User: An arginine in a loop of my target, chemokine (C-C motif) ligand 33, duplicate 3 precursor from Cypriniformes, meets both chains of an antibody Fv. I want to compare mutants of that Fv, numbering residues sequentially along each chain.

Target: MRASSVFLLLGLTVLMAWTSEAQPAIPEPCCFNFIDFPIPANKVVSAVRTVSRCAVKGIVVTTPRTQFCVKPDEDWIKPIMEKQQ

Starting Fv: VH: EVQLVQSGAEVKKPGESLKISCKGSGYTFINYGIGWVRQMPGKGLEWMGIIHIEYSFIRYSPSFQGQVTISADKSITTAYLQWSSLKASDTAMYYCARHDVGDGLDYWGQGTLVTVSS VL: DIVMTQTPLSSPVTLGQPASISCRSSQSLLDPGGRNRLSWLQQRPGQPPRLLIYDASNRFSGVPDRFSGSGAGTDFTLKISRVEAEDVGVYYCMQLQKSPLTFGGGTKVEIK

Computed backbone of the complex, before any changes:
């Protein structure tokens, strides 16, 4: 009973620690609308392809002010994506 | 200070060509776009299209695709709007505006009045 | 295309009284970064448009604090707390969320 209680408490602590590591994930954005202008390269913080479960393929470009959705086939984004590696 | 200075008013006949200009100063020209906006007499604003010089990027509103040509000369920090054959329905005020990805159309030219009449 | 609908078409206002202009978009203007991509422009009689408000609520440089913007998603409002004579003109909303960029039809503010 008491030895079992110690193992139960440790098991619960591990489960709670494991579940508390599951912080609310920042939602991975999907793209529904796409900009019709390029973003200056010096304002691009990051450029990341949308995840495969998104209905439409896009590139999420982060700037200091906000994020934009860019069509992957735009010629101006391709060099920026290459530099991101 | 950011300034956009447009070429002067034009009076033309149908079928003539025209090229109007928008010269930017007071900022790094290649870091911004120049958008063109039409305002027909007594009407609202219409987006025509944009050029970003750094990328040779040009995009037209579908309503204006094939109707006008947008271009620029970065050596003189000037954007252009051009018609190969004007129509009477092209009579309007034409504005250029600087496009910033954050602020949008933040600085505007004074406008160029184009009058097309037979 | 995102359709921008402004109401009212005309807003006659007594000097010193508030004015309120509504703009509705056919689609959400919320971008992935949590910004509402809506601008308000002012066009005084015989003048080019000028930027008043960007990202729905941010005043552009040099814009008096009697102008304020609010709203999110599809519903936006421009308010003038106390209308002055120089505020006469046409006000446009504009969306920057999706190509092509589109404008509302305009709201004429005038002194009655």
């Amino acid at each position: 009973m008491r030895a079992s209680s110690v193992f139960l408490l440790l098991g619960l602590t591990v489960l709670m620690a494991w579940t508390s590591e599951a912080q609310p994930a920042i939602p991975e954005p999907c793209c529904f609308n796409f900009i019709d202008f390029p973003i200056p390269a010096n304002k691009v913080v990051s450029a990341v392809r949308t995840v495969s479960r998104c209905a439409v393929k896009g590139i999420v470009v982060t700037t200091p002010r906000t994020q934009f959705c860019v069509k992957p086939d735009e010629d101006w984004i391709k060099p920026i994506m290459e530099k991101q590696q | 200070e950011v300034q956009l200075v447009q070429s002067g008013a034009e009076v033309k006949k149908p079928g003539e060509s025209l090229k109007i200009s928008c010269k930017g100063s007071g900022y790094t020209f290649i870091n911004y776009g120049i958008g063109w906006v039409r305002q027909m007499p007594g009407k609202g604003l219409e987006w025509m299209g944009i050029i970003h010089i750094e990328y040779s990027f040009i995009r037209y509103s579908p309503s204006f695709q094939g109707q006008v040509t947008i271009s620029a000369d970065k050596s003189i920090t000037t954007a252009y709007l051009q018609w190969s054959s004007l129509k009477a329905s092209d009579t309007a005020m034409y504005y250029c505006a600087r496009h910033d990805v954050g602020d949008g159309l933040d600085y505007w030219g004074q406008g160029t009045l184009v009058t097309v009449s037979s | 295309d995102i359709v921008m609908t402004q109401t009212p078409l005309s807003s006659p206002v007594t000097l010193g009284q508030p004015a309120s202009i509504s703009c509705r978009s056919s689609q959400s203007l919320l971008d992935p970064g949590g910004r509402n991509r809506l601008s308000w422009l002012q066009q005084r009689p015989g003048q080019p448009p000028r930027l008043l408000i960007y990202d729905a609520s941010n005043r552009f440089s040099g814009v008096p604090d009697r102008f304020s913007g609010s709203g999110a998603g599809t519903d936006f409002t421009l308010k003038i707390s106390r209308v002055e004579a120089e505020d006469v003109g046409v006000y446009y909303c504009m969306q920057l969320q999706k190509s092509p960029l589109t404008f509302g039809g305009g709201t004429k503010v005038e002194i009655k």

Expert: Each mutant is compared with the parent sequence, meaning the best design so far. The structures and effects all come from structure prediction, and none is measured.

User: Light-chain P32, in CDR-L1, rests against target Q67. Does P32→F leave predicted binding better or worse?

Expert: Better, in the prediction. Phenylalanine keeps that contact and reaches target P29, V60 and C69. Its ring probably covers a largely nonpolar patch that proline cannot span. This replacement enters the parent sequence.

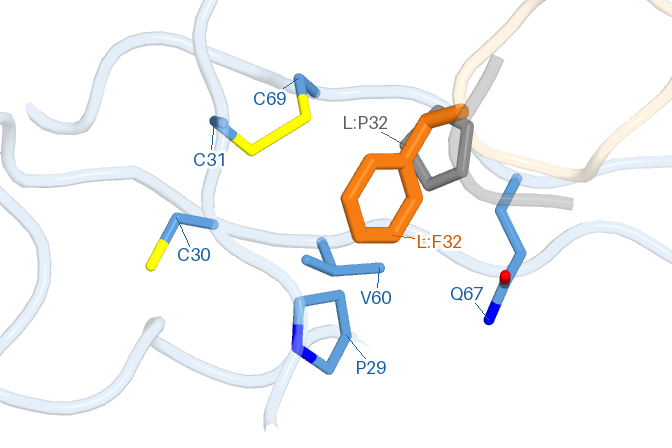
Light-chain P32→F, with the old side chain gray, the new one orange, and target P29, V60, Q67 and C69 blue. These views use one predicted model apiece and draw its polar contacts as dashes; a bond that most other predictions lack is treated as absent in the text.

User: Next door, light-chain G33 just grazes target T66 and Q67. Could G33→H boost predicted binding?

Expert: No, it is predicted to reduce binding. The mutant has no reliable pose, so its contacts cannot be read. The loop may need glycine's small size or backbone freedom, and G33 stays.

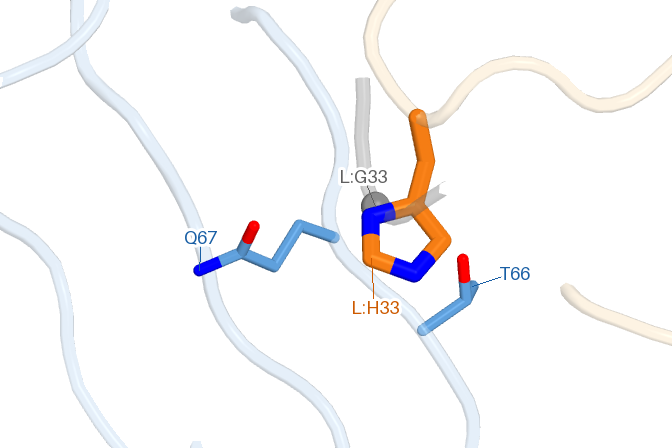
Light-chain G33→H beside target T66 and Q67.

User: Heavy-chain Y55, in CDR-H2, lies against target P38 and W76 and hydrogen-bonds to the backbone of target I39 and A41. Should I expect Y55→E to boost binding?

Expert: No, expect a decline. Glutamate only brushes target A41, and neighboring heavy-chain E54 loses its own backbone bond there. Tyrosine seems to suit this spot by combining a ring for packing with a hydroxyl for hydrogen bonding, so it remains.

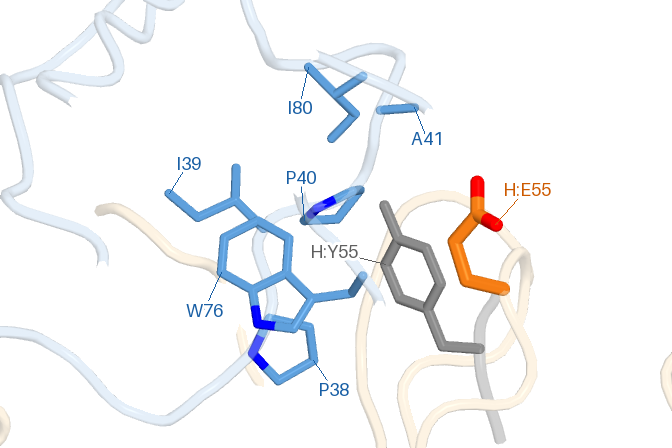
Heavy-chain Y55→E with target P38, I39, A41 and W76.

User: Heavy-chain N31, in CDR-H1, touches and hydrogen-bonds to target N42. Does N31→T lose or gain predicted affinity?

Expert: Neither; predicted affinity is about equal. Threonine keeps the contact without the hydrogen bond, suggesting that this bond adds little. The parent sequence is unchanged.

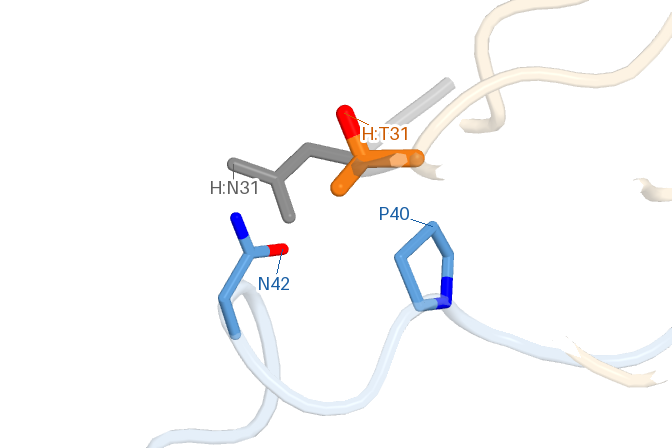
Heavy-chain N31→T near target P40 and N42.

User: Light-chain F32 covers target P29, V60, Q67 and C69. Could F32→Y cost the Fv some of its modelled grip?

Expert: No, the modelled grip stays much as before. Tyrosine holds those contacts, adds target C31 and hydrogen-bonds to the backbone of target P29. The new bond may only repay the cost of stripping water from the hydroxyl. Phenylalanine stays.

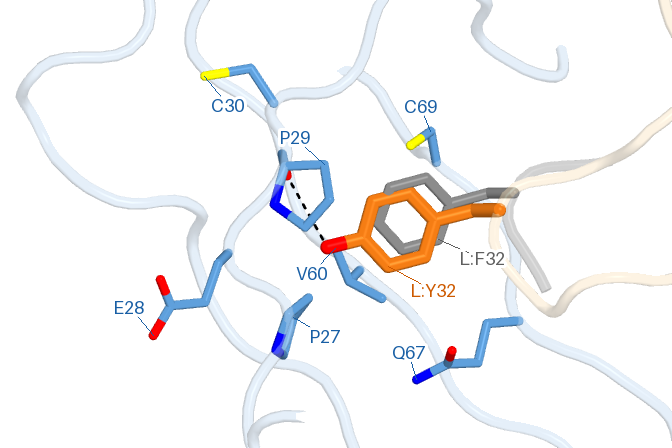
Light-chain F32→Y among target P29, V60, Q67 and C69.

User: Heavy-chain D100, in CDR-H3, forms a salt bridge with target K43. How would D100→L change the computed engagement?

Expert: It weakens the computed engagement. Leucine makes only glancing contact with target K43 and R65. A nonpolar side chain apparently cannot make up for the lost charge pair in these basic surroundings, so aspartate is retained.

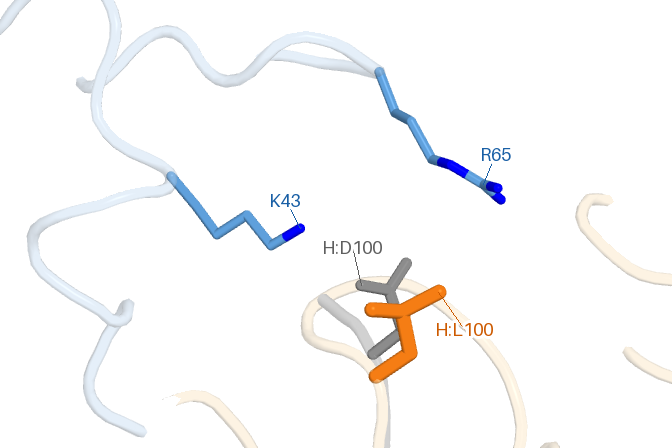
Heavy-chain D100→L with target K43 and R65.

User: Light-chain R35, in CDR-L1, leans on target R65 and T66 and hydrogen-bonds to the R65 backbone, bringing two positive charges close. Is predicted binding better or worse with R35→K?

Expert: It is predicted to be better. Lysine keeps the contact with target T66, against which light-chain D31 now also settles. The backbone bond disappears, as does a salt bridge from light-chain D55 to target R65, but the like charges are no longer close. Relief of that repulsion may outweigh the losses. K35 joins the parent sequence.

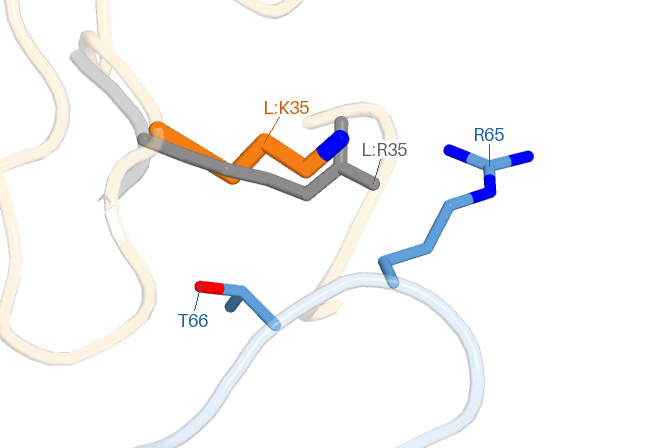
Light-chain R35→K beside target R65 and T66.

User: Heavy-chain D103, in CDR-H3, makes a salt bridge with target R65. Could D103→R boost predicted binding?

Expert: No, binding is predicted to fall. The new arginine puts a positive charge near target R65, probably turning attraction into repulsion. Light-chain D55 regains its bridge to that residue, apparently without compensating. D103 stays.

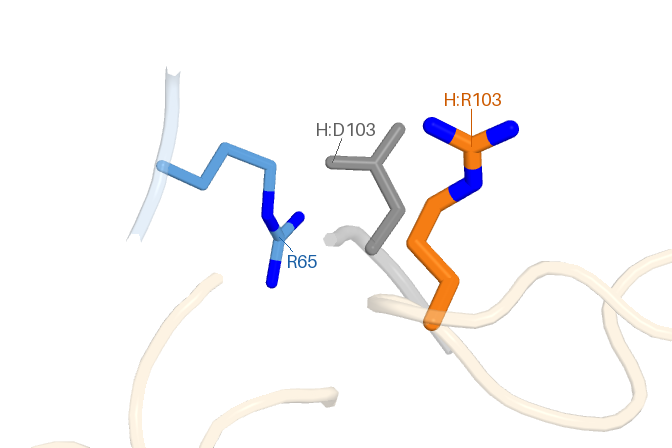
Heavy-chain D103→R with target R65.

User: Back at light-chain F32, which sits on target P29, V60, Q67 and C69, should I expect F32→W to boost binding?

Expert: No, expect weaker binding. Tryptophan touches the same residues and adds a hydrogen bond to the backbone of target C30. Elsewhere, however, heavy-chain H52, heavy-chain R59 and light-chain D31 lose packing against target F37, D36 and T66, respectively. The bulkier ring may shift the fit of the whole Fv. Phenylalanine is kept.

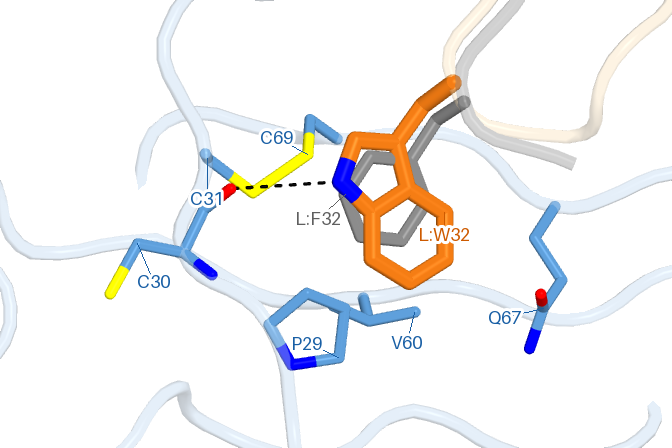
Light-chain F32→W among target P29, C30, V60, Q67 and C69.

User: Light-chain G34, in CDR-L1, has no lasting contact with the target. Does G34→T gain or lose predicted affinity?

Expert: It loses predicted affinity. Threonine finds no steady partner either, while light-chain S99 loses its hydrogen bond to target D36. Local contacts do not explain the result, though a branched side chain might strain the loop. Glycine remains.

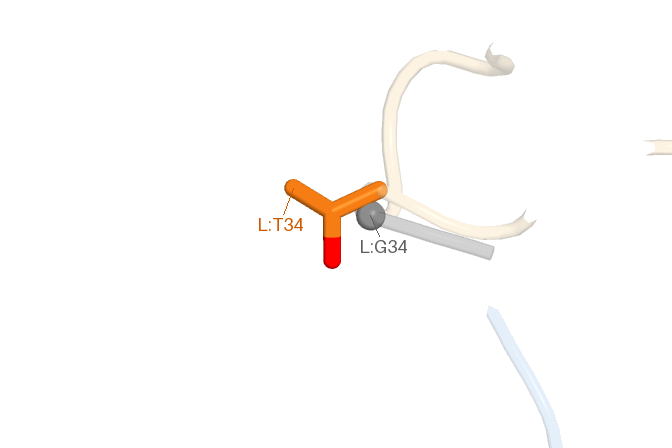
Light-chain G34→T, with no target residue near enough to draw.

User: In the current parent sequence, light-chain G33 shares a backbone-to-backbone hydrogen bond with target Q67. Could G33→N cost some of the modelled grip?

Expert: Yes, the modelled grip loosens greatly. As with histidine, the pose is too uncertain to describe. Both results suggest that this stretch of backbone needs glycine to lie against the target strand, and G33 is retained.

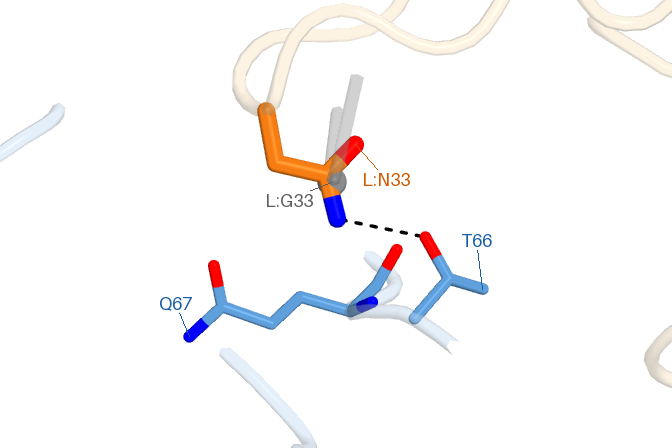
Light-chain G33→N beside target T66 and Q67.

User: Light-chain S99, in CDR-L3, hydrogen-bonds to target D36. How would S99→E change the computed engagement?

Expert: It strengthens the computed engagement. Glutamate bonds to target D36 through its own backbone and rests against target F37. It also brings a negative charge near D36, which loses its salt bridge with heavy-chain R59. The added packing, along with a restored bridge from light-chain D55 to target R65, may outweigh those costs, but the contacts give no clear explanation. E99 is carried forward.

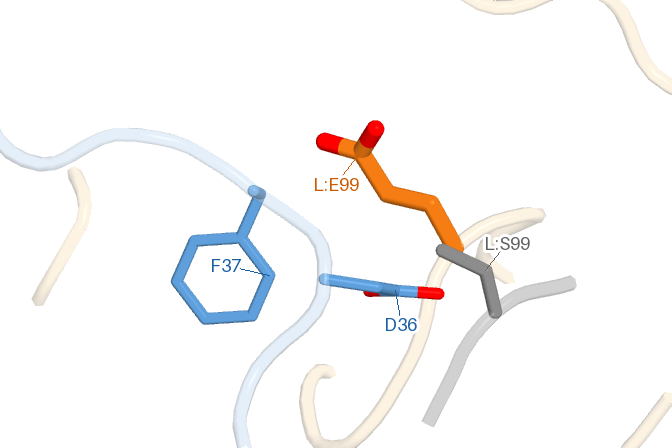
Light-chain S99→E with target D36 and F37.

User: Heavy-chain N31 now simply touches target N42. Tell me whether N31→H leaves predicted binding better or worse.

Expert: Neither; predicted binding looks about equal. Histidine keeps the contact and adds a hydrogen bond to target N42. Together with threonine, it suggests a tolerant position where that bond matters little. The parent sequence keeps asparagine.

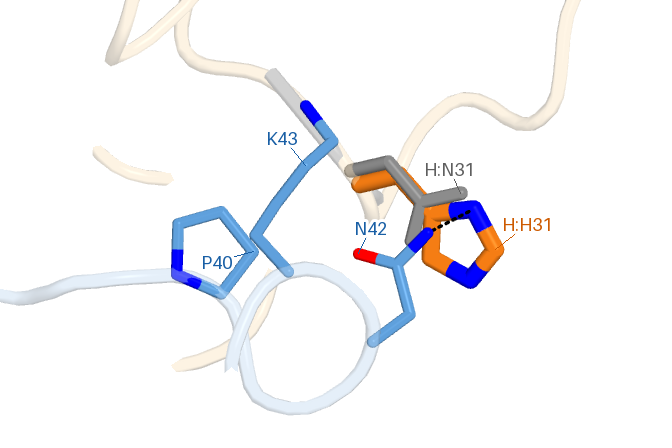
Heavy-chain N31→H near target P40, N42 and K43.

User: Light-chain D31, in CDR-L1, presses against target T66 and hydrogen-bonds to it. Could D31→G boost predicted binding?

Expert: No, a reduction is predicted. Glycine makes no stable contact with the target. Light-chain G33 also loses its backbone bond to target Q67, and light-chain K35 leaves target T66. Aspartate probably both anchors the loop and positions its neighbors, so it stays.

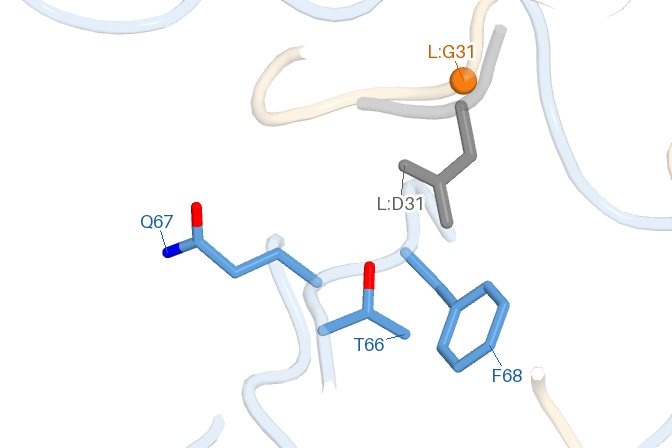
Light-chain D31→G with target T66, Q67 and F68.

User: Light-chain L96, in CDR-L3, scarcely reaches target F37. Should I expect L96→F to boost binding?

Expert: No, expect essentially no change. Phenylalanine also only skims target F37, so the larger side chain seems to find no useful extra surface. Leucine remains.

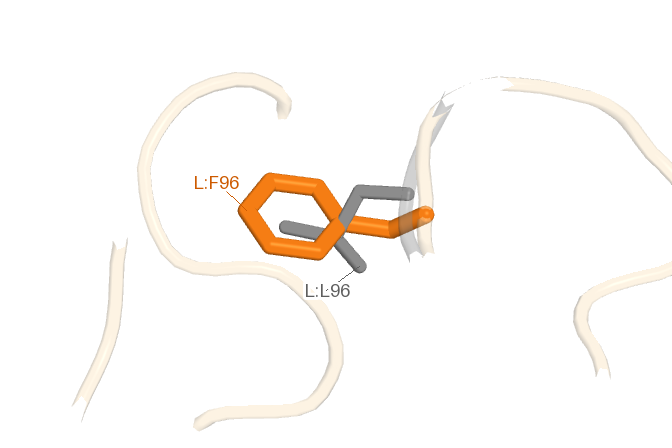
Light-chain L96→F, with no target residue close enough to show.

User: Which design ranks highest overall?

Expert: The one carrying light-chain P32→F/R35→K/S99→E, with the heavy chain unchanged. It is predicted to bind far better than the starting Fv, and its interface is modelled with confidence.

Its sequence: VH: EVQLVQSGAEVKKPGESLKISCKGSGYTFINYGIGWVRQMPGKGLEWMGIIHIEYSFIRYSPSFQGQVTISADKSITTAYLQWSSLKASDTAMYYCARHDVGDGLDYWGQGTLVTVSS VL: DIVMTQTPLSSPVTLGQPASISCRSSQSLLDFGGKNRLSWLQQRPGQPPRLLIYDASNRFSGVPDRFSGSGAGTDFTLKISRVEAEDVGVYYCMQLQKEPLTFGGGTKVEIK

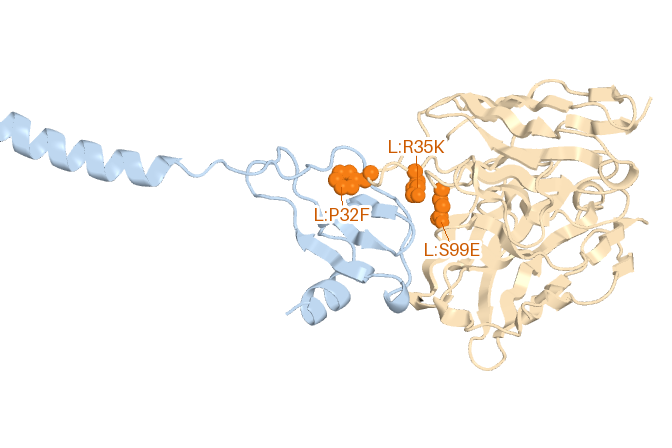
The whole final complex, with the target pale blue, the Fv pale orange and light-chain P32→F/R35→K/S99→E as orange spheres.

User: What does this target want from a binder?

Expert: The predictions favor acidic side chains facing its basic residues, with heavy-chain D100 at target K43 and heavy-chain D103 at target R65. Nearby, at light-chain position 35, they prefer lysine to arginine.

They also favor aromatic rings on two patches: heavy-chain Y55 against target P38, I39 and W76, and phenylalanine or tyrosine at light-chain position 32 against target P29, V60, Q67 and C69. Around that second ring, light-chain D31 holds target T66, and glycine is preferred at light-chain positions 33 and 34. Glutamate ranks above serine at light-chain position 99, beside target F37.

The predictions argue against removing or reversing those CDR-H3 charges, trading heavy-chain Y55 for glutamate, stripping the side chain from light-chain D31, enlarging light-chain F32 to tryptophan, or adding side chains to the two CDR-L1 glycines.